# Fitting a minibinder to the toxin YhaV

This site on YhaV, a toxin from Pseudomonadota, mixes greasy side chains with charged ones, especially lysine and arginine. A binder has to cover the nonpolar surface without leaving nearby charges cut off from both water and a partner.

The target sequence is: MRRSRMTDIVINGWRLFLHPLFIAQFEDMMREVATARAKQPQDYKKKRCTKLLAATRKVAFELIPNDPTAAIFRQGSTLGDAYKHWFRAKFVQQYRLFFRYDLKSKIIILVWVNDEDTKRAYESSTDAYAVFRSMLQNGNPPDNWDSLFEAAQTATQEFPHASAMSDV

The starting design, a helical minibinder of 78 residues, is: GLEILRETAEDLFDLGKERGVVDPDSEANREAAKGVVNSDASEEEKRNALYRFMFYMLLDLGVDVESAEEFLEEVFRQ

The two are predicted to dock like this:
Amino acid sequence: MRRSRMTDIVINGWRLFLHPLFIAQFEDMMREVATARAKQPQDYKKKRCTKLLAATRKVAFELIPNDPTAAIFRQGSTLGDAYKHWFRAKFVQQYRLFFRYDLKSKIIILVWVNDEDTKRAYESSTDAYAVFRSMLQNGNPPDNWDSLFEAAQTATQEFPHASAMSDV
Amino acid sequence: GLEILRETAEDLFDLGKERGVVDPDSEANREAAKGVVNSDASEEEKRNALYRFMFYMLLDLGVDVESAEEFLEEVFRQ
């Protein structure tokens, strides 16, 4: 079956892909805001969940794709010497959105954002870097670029209407 | 110009310190912006580095996205 491939998210010349981890988190954020809106349609915009979703969207779909190579995204050795090719955006004090890019192919992969009460195998730590480092060591997300991109490419194709992410 | 933007960025960082929202990553972000401003980068690149830094500082200070955008739009019109 031949498909039109104009569904890629392209922002400022960068092809943007979303890893399954990020998609699940982003869908949870949208669901929480939708619930808040249904309960208090005149007050939900002041809620923390709504502000967090707005900030996450701005960072993910505008600030990072504007220039993912910017020095402000470099975490250096904070994840460990083996992981200097991972980058992060710090926002809203405690949140870190982790991503990678490939300059030659102009691809950005948005992978994971920490939260305050995520329950995982490694939930004994509140440090976003410690949690993400443990996830990398356990292979999800994979550190290998080809594996990471394959997972993100598949997940992004199945994500309903990338353009709907701009309607909040 | 650029000197006013630099001063505004430092004022926001100082306010962040006063409010207790600066951490080691805030310090790293400040140094990244200073590195660009003090380099031979273009004026446009220096302005972009200051914009990014100030935007993230405003979020850390509790300013919502729309208000941060309005503030920076006015500051960068100078």
């Amino acid at each position: 079956m031949r498909r039109s491939r104009m569904t890629d998210i392209v922002i400022n010349g960068w092809r943007l892909f979303l890893h399954p981890l990020f998609i699940a988190q982003f869908e949870d954020m949208m669901r929480e805001v939708a619930t808040a809106r249904a309960k208090q349609p005149q007050d939900y915009k002041k809620k923390r969940c709504t502000k967090l979703l707005a900030a996450t969207r701005k960072v993910a779909f505008e600030l990072i794709p504007n220039d993912p190579t910017a020095a402000i995204f470099r975490q250096g050795s904070t994840l460990g010497d083996a992981y200097k090719h991972w980058f992060r955006a710090k926002f809203v004090q405690q949140y870190r959105l982790f991503f990678r890019y490939d300059l030659k192919s102009k691809i950005i992969i948005l992978v994971w954002v920490n939260d305050e009460d995520t329950k995982r195998a490694y939930e004994s730590s509140t440090d976003a870097y410690a949690v993400f480092r443990s996830m990398l060591q356990n292979g999800n997300p994979p550190d290998n670029w080809d594996s990471l991109f394959e997972a993100a490419q598949t997940a992004t194709q199945e994500f309903p209407h990338a353009s709907a992410m701009s309607d909040v | 110009g650029l000197e006013i933007l630099r001063e505004t960025a430092e004022d926001l960082f100082d306010l962040g310190k006063e409010r207790g929202v600066v951490d080691p990553d805030s310090e790293a972000n400040r140094e990244a912006a200073k590195g660009v401003v003090n380099s031979d980068a273009s004026e446009e690149e220096k302005r972009n580095a200051l914009y990014r830094f100030m935007f993230y500082m405003l979020l850390d200070l509790g300013v919502d996205v729309e208000s941060a955008e309005e503030f920076l739009e006015e500051v960068f019109r100078q």

Each variant is made from the best design so far and compared with it. The structures are computer models, and the effects on binding are predicted from them rather than measured.

## 1. R52L/F55M

In the binder's third helix, Arg52 forms a salt bridge with target Asp67, hydrogen bonds to Asn66 and touches Ala70 and Ile72. Binder Phe55 rests against target Lys58 and Leu63.

Predicted binding is improved, and both mutations carry forward. Leu52 meets target Leu63 and Ile72, while Met55 only grazes the ring's former partners. The new nonpolar packing may outweigh the lost salt bridge, though neither mutation is tested alone.

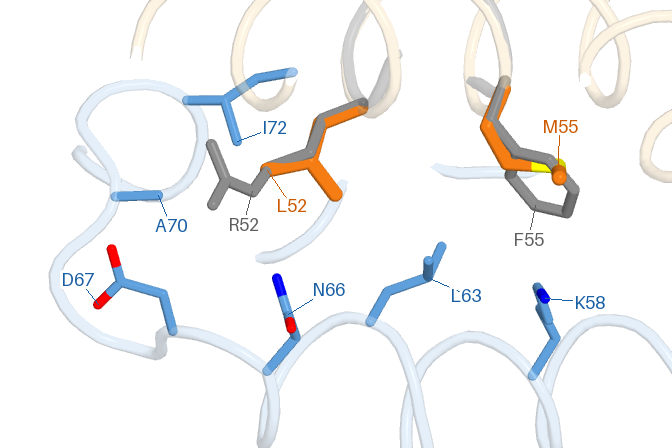
R52L/F55M near target Lys58, Leu63, Asp67 and Ile72, with old side chains gray, new ones orange and target residues blue. The close-ups each come from a single predicted structure, whose polar contacts are dashed; only those that persist from model to model count as bonds in the text.

## 2. M55R

Binder Met55, in light contact with target Lys58 and Leu63, becomes arginine. Predicted affinity falls sharply, and the model finds no reliable placement for the binder. A positive charge probably sits poorly between a lysine and a leucine.

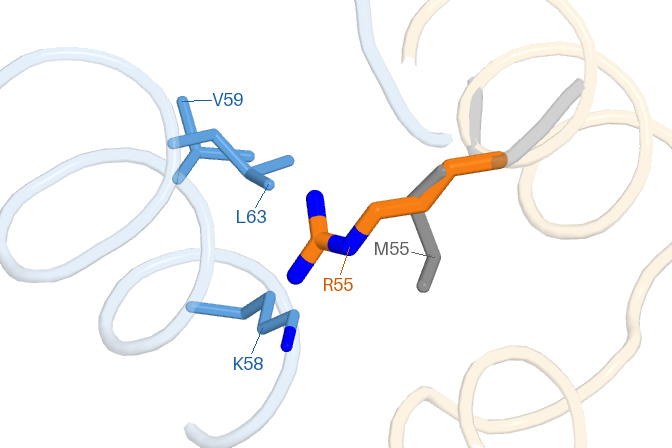
M55R overlaid on the earlier pose, near target Lys58, Val59 and Leu63.

## 3. S26T/M55F

Ser26, in the binder's second helix, brushes target Lys90 and becomes threonine, while the loosely fitting Met55 returns to phenylalanine.

Predicted affinity rises, and both are kept. Thr26 hydrogen bonds to target Lys90, and Phe55 again lies against target Lys58 and Leu63. Either contact could account for the gain.

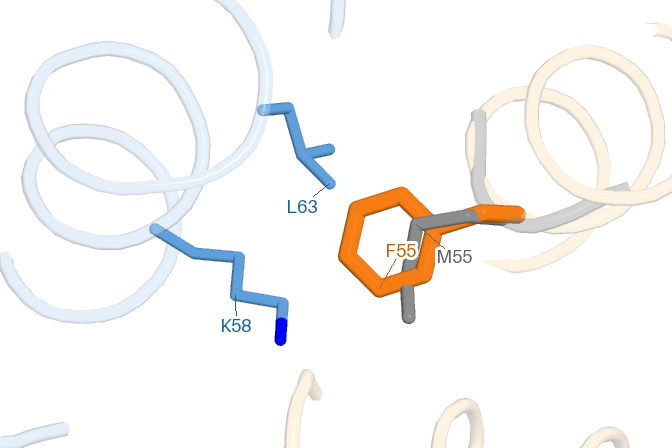
M55F beside target Lys58 and Leu63.

## 4. P24I/V65L

Binder Pro24 touches target Tyr122. Val65, in the binder's fourth helix, nestles against target Ala54, Ala55 and Lys58.

Replacing both brings a predicted loss. Ile24 has no lasting contact, Leu65 misses target Ala55, and binder Thr26 loses its hydrogen bond. The original shapes may simply fit better.

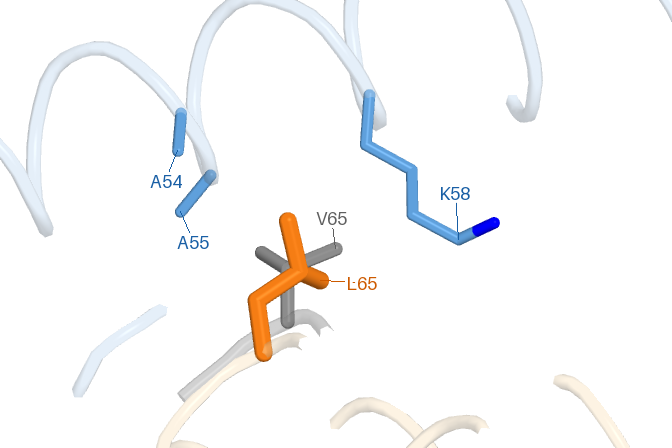
V65L beside target Ala54, Ala55 and Lys58.

## 5. D25Y/F55V

Binder Asp25 forms salt bridges with target Arg88, Arg96 and Arg120 and a hydrogen bond with Tyr129. It becomes tyrosine, while binder Phe55, against target Lys58 and Leu63, shrinks to valine.

Predicted binding is greatly reduced, with no convincing complex. Lost charge pairing and lost packing are both plausible causes.

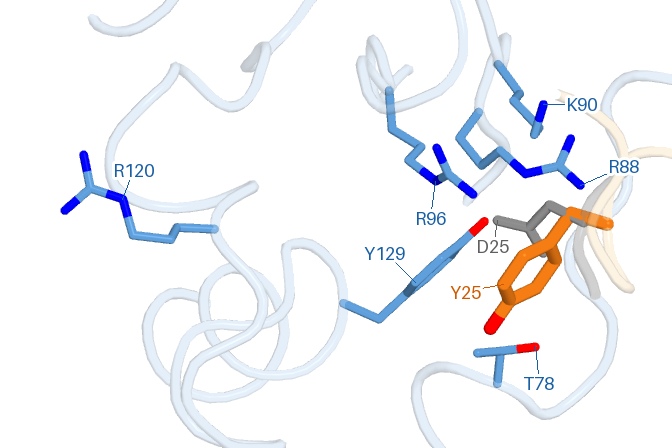
D25Y among target Arg88, Arg96, Arg120 and Tyr129.

## 6. D60N/E69Q

Two binder acids become amides. Asp60 pairs with target Lys90 and hydrogen bonds to the backbone of Val92 and Gln93. Glu69 pairs with target Lys58.

Predicted affinity is far lower, and the binder's position is uncertain. Because the shapes hardly change, charge likely matters at one or both positions.

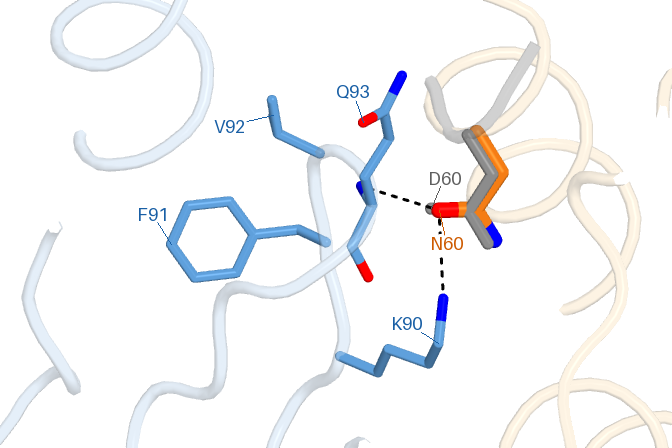
D60N near target Lys90, Val92 and Gln93.

## 7. D23I/D64Y

Both aspartates lie in binder loops. Asp23 forms a salt bridge with target Arg96, whereas Asp64 has no regular partner.

The predicted loss is large, and no dependable arrangement emerges. The missing salt bridge is the natural suspect, but D64Y could also contribute.

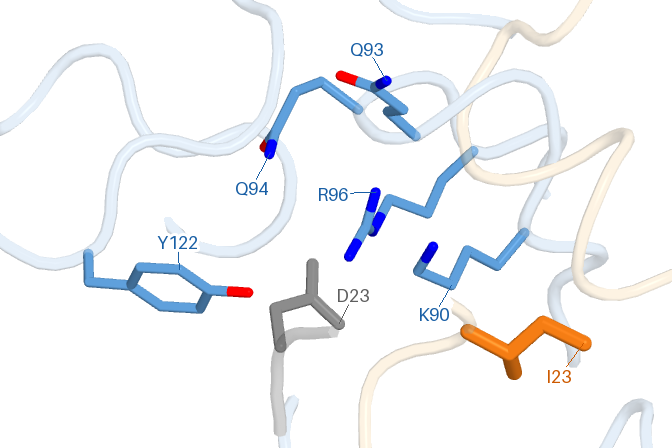
D23I overlaid on the earlier pose, near target Lys90, Gln93 and Arg96.

## 8. S67A

Ser67, in the binder's fourth helix, makes no persistent contact with the target. With alanine, predicted binding is essentially unchanged, presumably because it too stays clear of the interface. Serine remains.

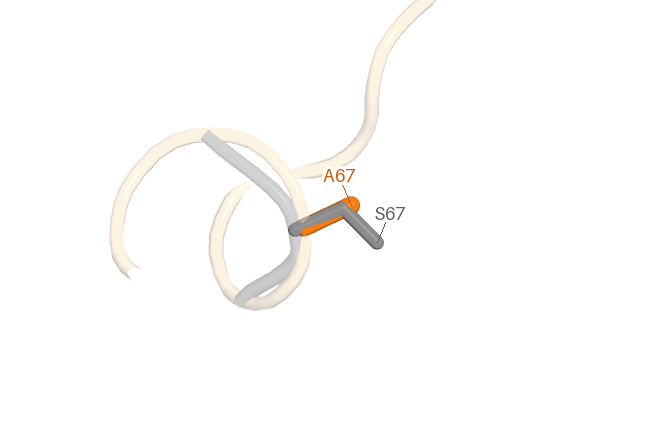
S67A, with no target residue close enough to draw.

## 9. D23W/E69D

Binder Asp23, paired with target Arg96, becomes tryptophan. Binder Glu69, paired with target Lys58, shortens to aspartate.

Predicted affinity drops steeply, leaving no trustworthy structure to inspect. Removing Asp23 echoes variant 7, although the shorter acid at 69 might also struggle to reach its lysine.

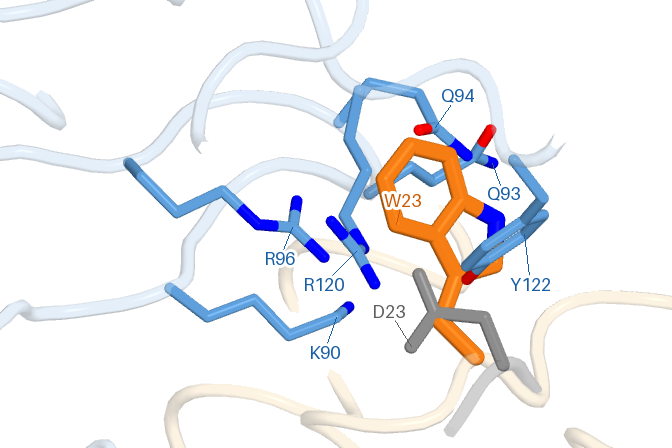
D23W overlaid on the earlier pose, near target Arg96, Arg120 and Tyr122.

## 10. F53M/F55R

Binder Phe53 skims target Ile72, and binder Phe55 covers target Lys58 and Leu63. Exchanging both rings greatly reduces predicted binding, and the docking is unresolved. As in variant 2, arginine at 55 may be enough to explain it.

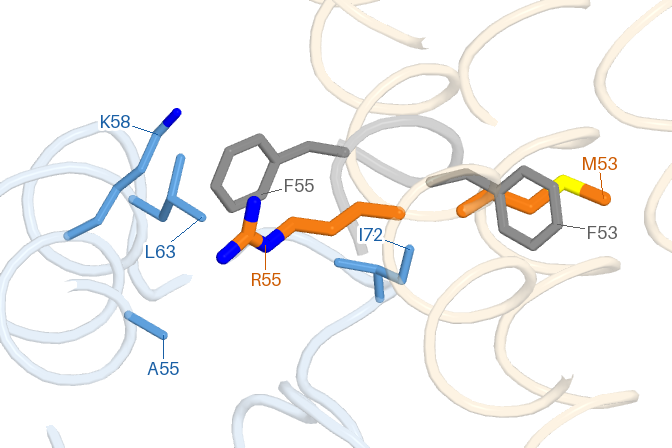
F53M/F55R near target Lys58, Leu63 and Ile72.

## 11. Y56F/D60I

Binder Tyr56 sits among target Val59, Leu63, Ile72, Phe73, Lys90 and Phe91. It loses its hydroxyl, while binder Asp60, partner to target Lys90 and the nearby backbone, becomes isoleucine.

The result is a large predicted loss. Phe56 contacts target Ala55, Val59 and Phe91, and Ile60 merely leans on target Gln93. Losing the aspartate's polar bonds is a likely cause, though the mutations cannot be separated.

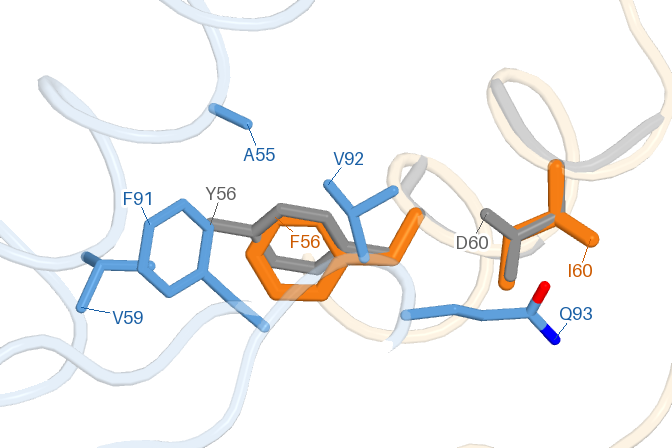
Y56F/D60I near target Val59, Phe91 and Gln93, with the old binder overlaid on the new pose.

## 12. Y56L

Binder Tyr56, in that same largely nonpolar patch, now becomes leucine. Predicted affinity is higher, and Leu56 carries forward.

Leucine itself touches the patch only lightly. However, binder Leu52 gains target Phe73, binder Phe53 settles onto target Ile72, and binder Leu59 shifts from target Val92 to Ala55. A smaller nonpolar residue may let the surrounding helix fit more closely.

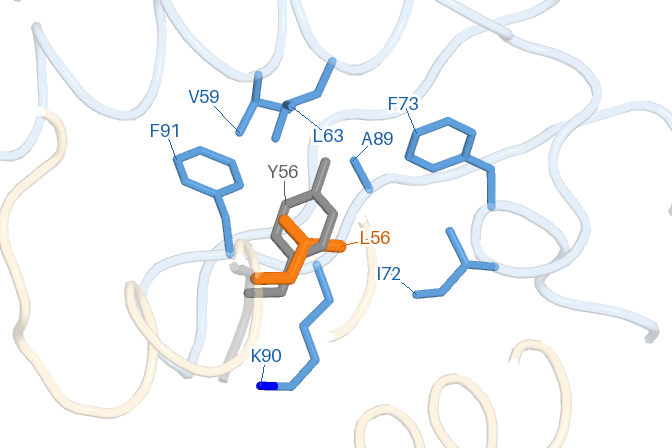
Y56L among target Val59, Leu63, Ile72, Phe73 and Phe91.

## 13. L59Y

Binder Leu59, resting on target Ala55, grows to tyrosine. Predicted binding is reduced, even though the ring reaches target Lys58 and Val92 as well as Ala55. The contacts do not explain this loss.

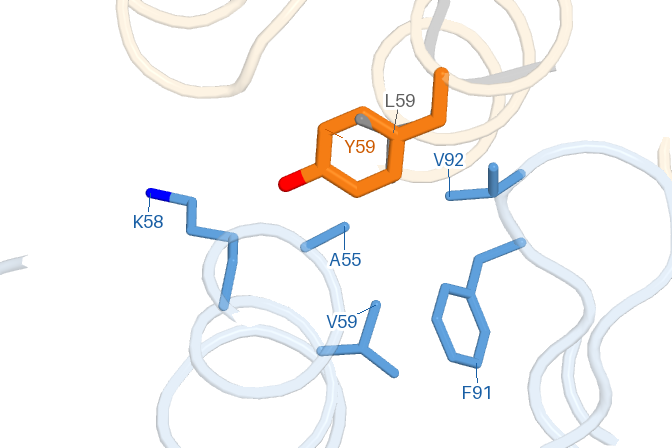
L59Y near target Ala55, Lys58 and Val92.

## 14. P24N/N29L

In the binder's second helix, Pro24 now has no consistent partner, while Asn29 touches target Ile72 and hydrogen bonds to Arg88.

Predicted affinity stays about level, and neither mutation is kept. Asn24 remains unengaged, and Leu29 lies against target Ile72 and Lys90, perhaps offsetting the lost hydrogen bond.

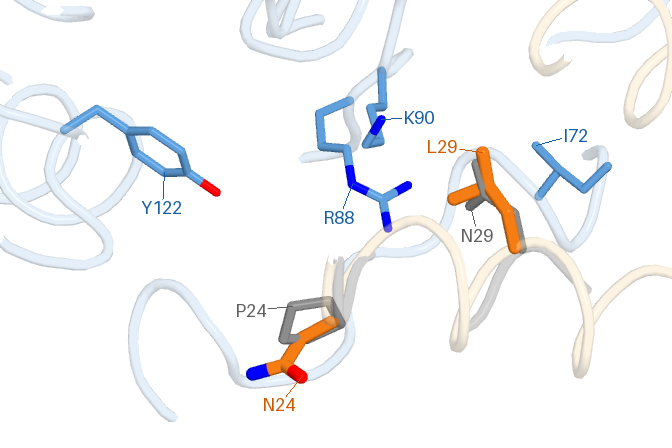
P24N/N29L with target Ile72, Arg88, Lys90 and Tyr122.

## 15. D25Y/N29Y

Tyrosines replace binder Asp25, which bridges target Arg88 and Arg96, and binder Asn29, which also bonds to target Arg88.

Predicted affinity falls a long way. The binder docks differently, with Tyr25 against target Lys90 and Phe91, and Tyr29 against target Leu63 and Ile72. This packing apparently cannot replace the polar network.

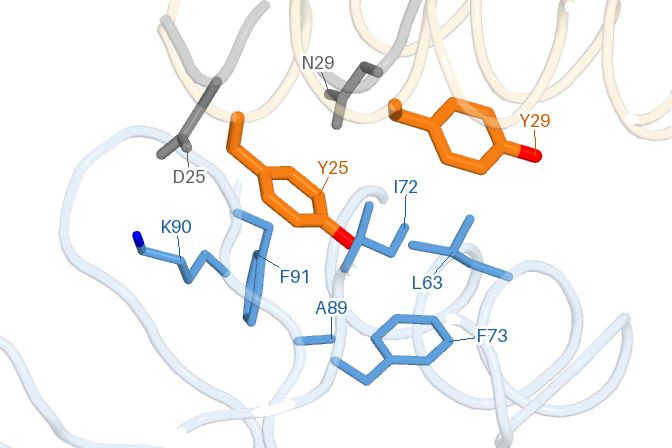
D25Y/N29Y near target Leu63, Ile72, Lys90 and Phe91, with the old binder overlaid on the new pose.

## 16. L52F/L56E

Binder Leu52 contacts target Leu63, Ile72 and Phe73, while binder Leu56 sits loosely over the nonpolar patch.

Predicted affinity is lower with this pair. Phe52 adds target Asn66 and Ala70, and Glu56 forms a salt bridge with target Lys90, but binder Leu59 leaves target Ala55. Putting an acid in greasy surroundings may cost more than the bridge repays.

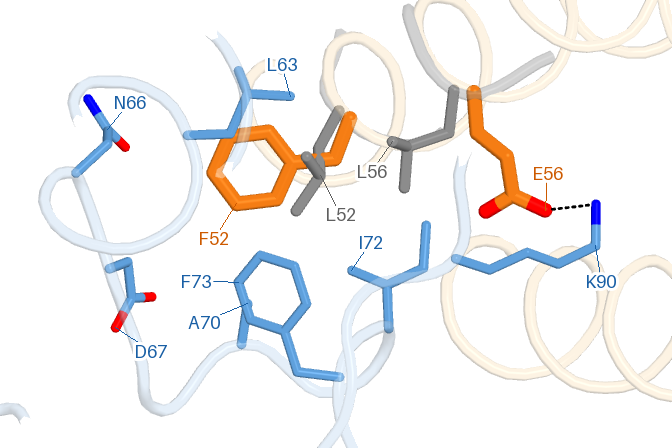
L52F/L56E near target Leu63, Ile72, Phe73 and Lys90.

## 17. D25L/A32Y

Binder Asp25, paired with the target arginines, becomes leucine, and binder Ala32, against target Ala71, becomes tyrosine.

A large predicted loss follows, with no well-defined complex. This fits a need for an acid at 25, though crowding at 32 is also possible.

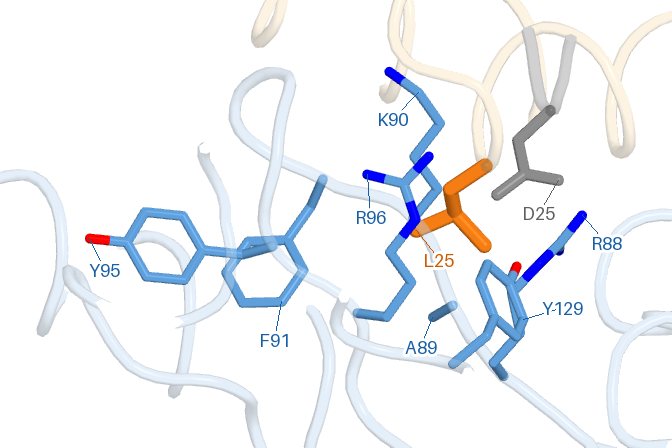
D25L overlaid on the earlier pose, near target Arg88, Arg96 and Tyr129.

## 18. D25E

Binder Asp25, bonded to target Arg88, Arg96 and Tyr129, lengthens by one carbon. Predicted binding is about the same, so aspartate stays.

Glu25 preserves those bonds, although binder Asn29 loses its hydrogen bond to target Arg88. Charge seems to matter more here than exact length.

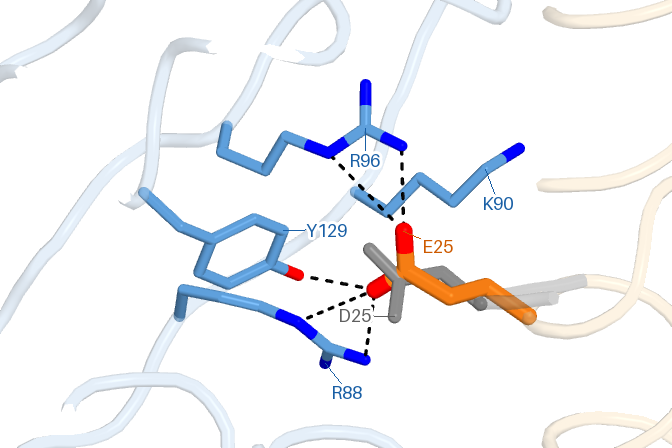
D25E among target Arg88, Lys90, Arg96 and Tyr129.

## What YhaV wants from a binder

The best design overall is variant 12, carrying S26T/R52L/Y56L relative to the start. Its predicted binding is greatly improved, and its interface is modelled with confidence.

Its sequence is: GLEILRETAEDLFDLGKERGVVDPDTEANREAAKGVVNSDASEEEKRNALYLFMFLMLLDLGVDVESAEEFLEEVFRQ

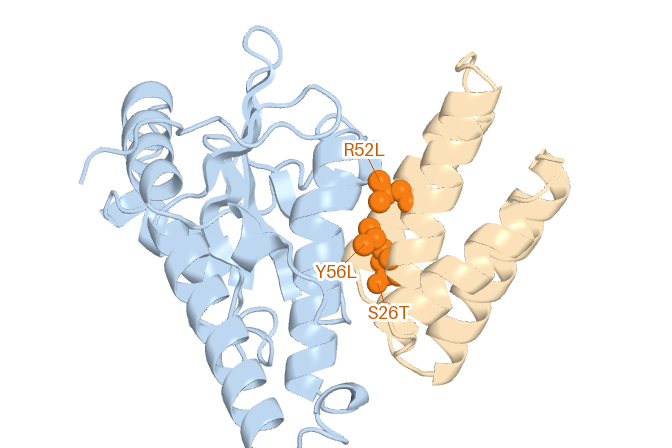
The final complex, with the target pale blue, the binder pale orange and side chains that differ from the start as orange spheres.

The predictions favor binder acids facing the target's positive charges: aspartate or glutamate at 25 for target Arg88 and Arg96, Asp23 for target Arg96, Asp60 for target Lys90, and Glu69 for target Lys58. Every variant removing one of these charges shows a large predicted loss, though each also carries a second mutation. Binder Thr26 and Asn29 add hydrogen bonds, the latter apparently replaceable.

Over target Leu63, Ile72 and Phe73, the models favor a nonpolar binder face of Leu52, Phe53, Phe55 and Leu56, with leucine preferred to tyrosine at 56. Binder Leu59 and Val65 extend that face over target Ala55.

The predictions argue against arginine at binder position 55, tyrosine at 59 and, less certainly, an acid at 56. They also favor judging a side chain together with its neighbors, since more contacts at one position can accompany lower predicted affinity.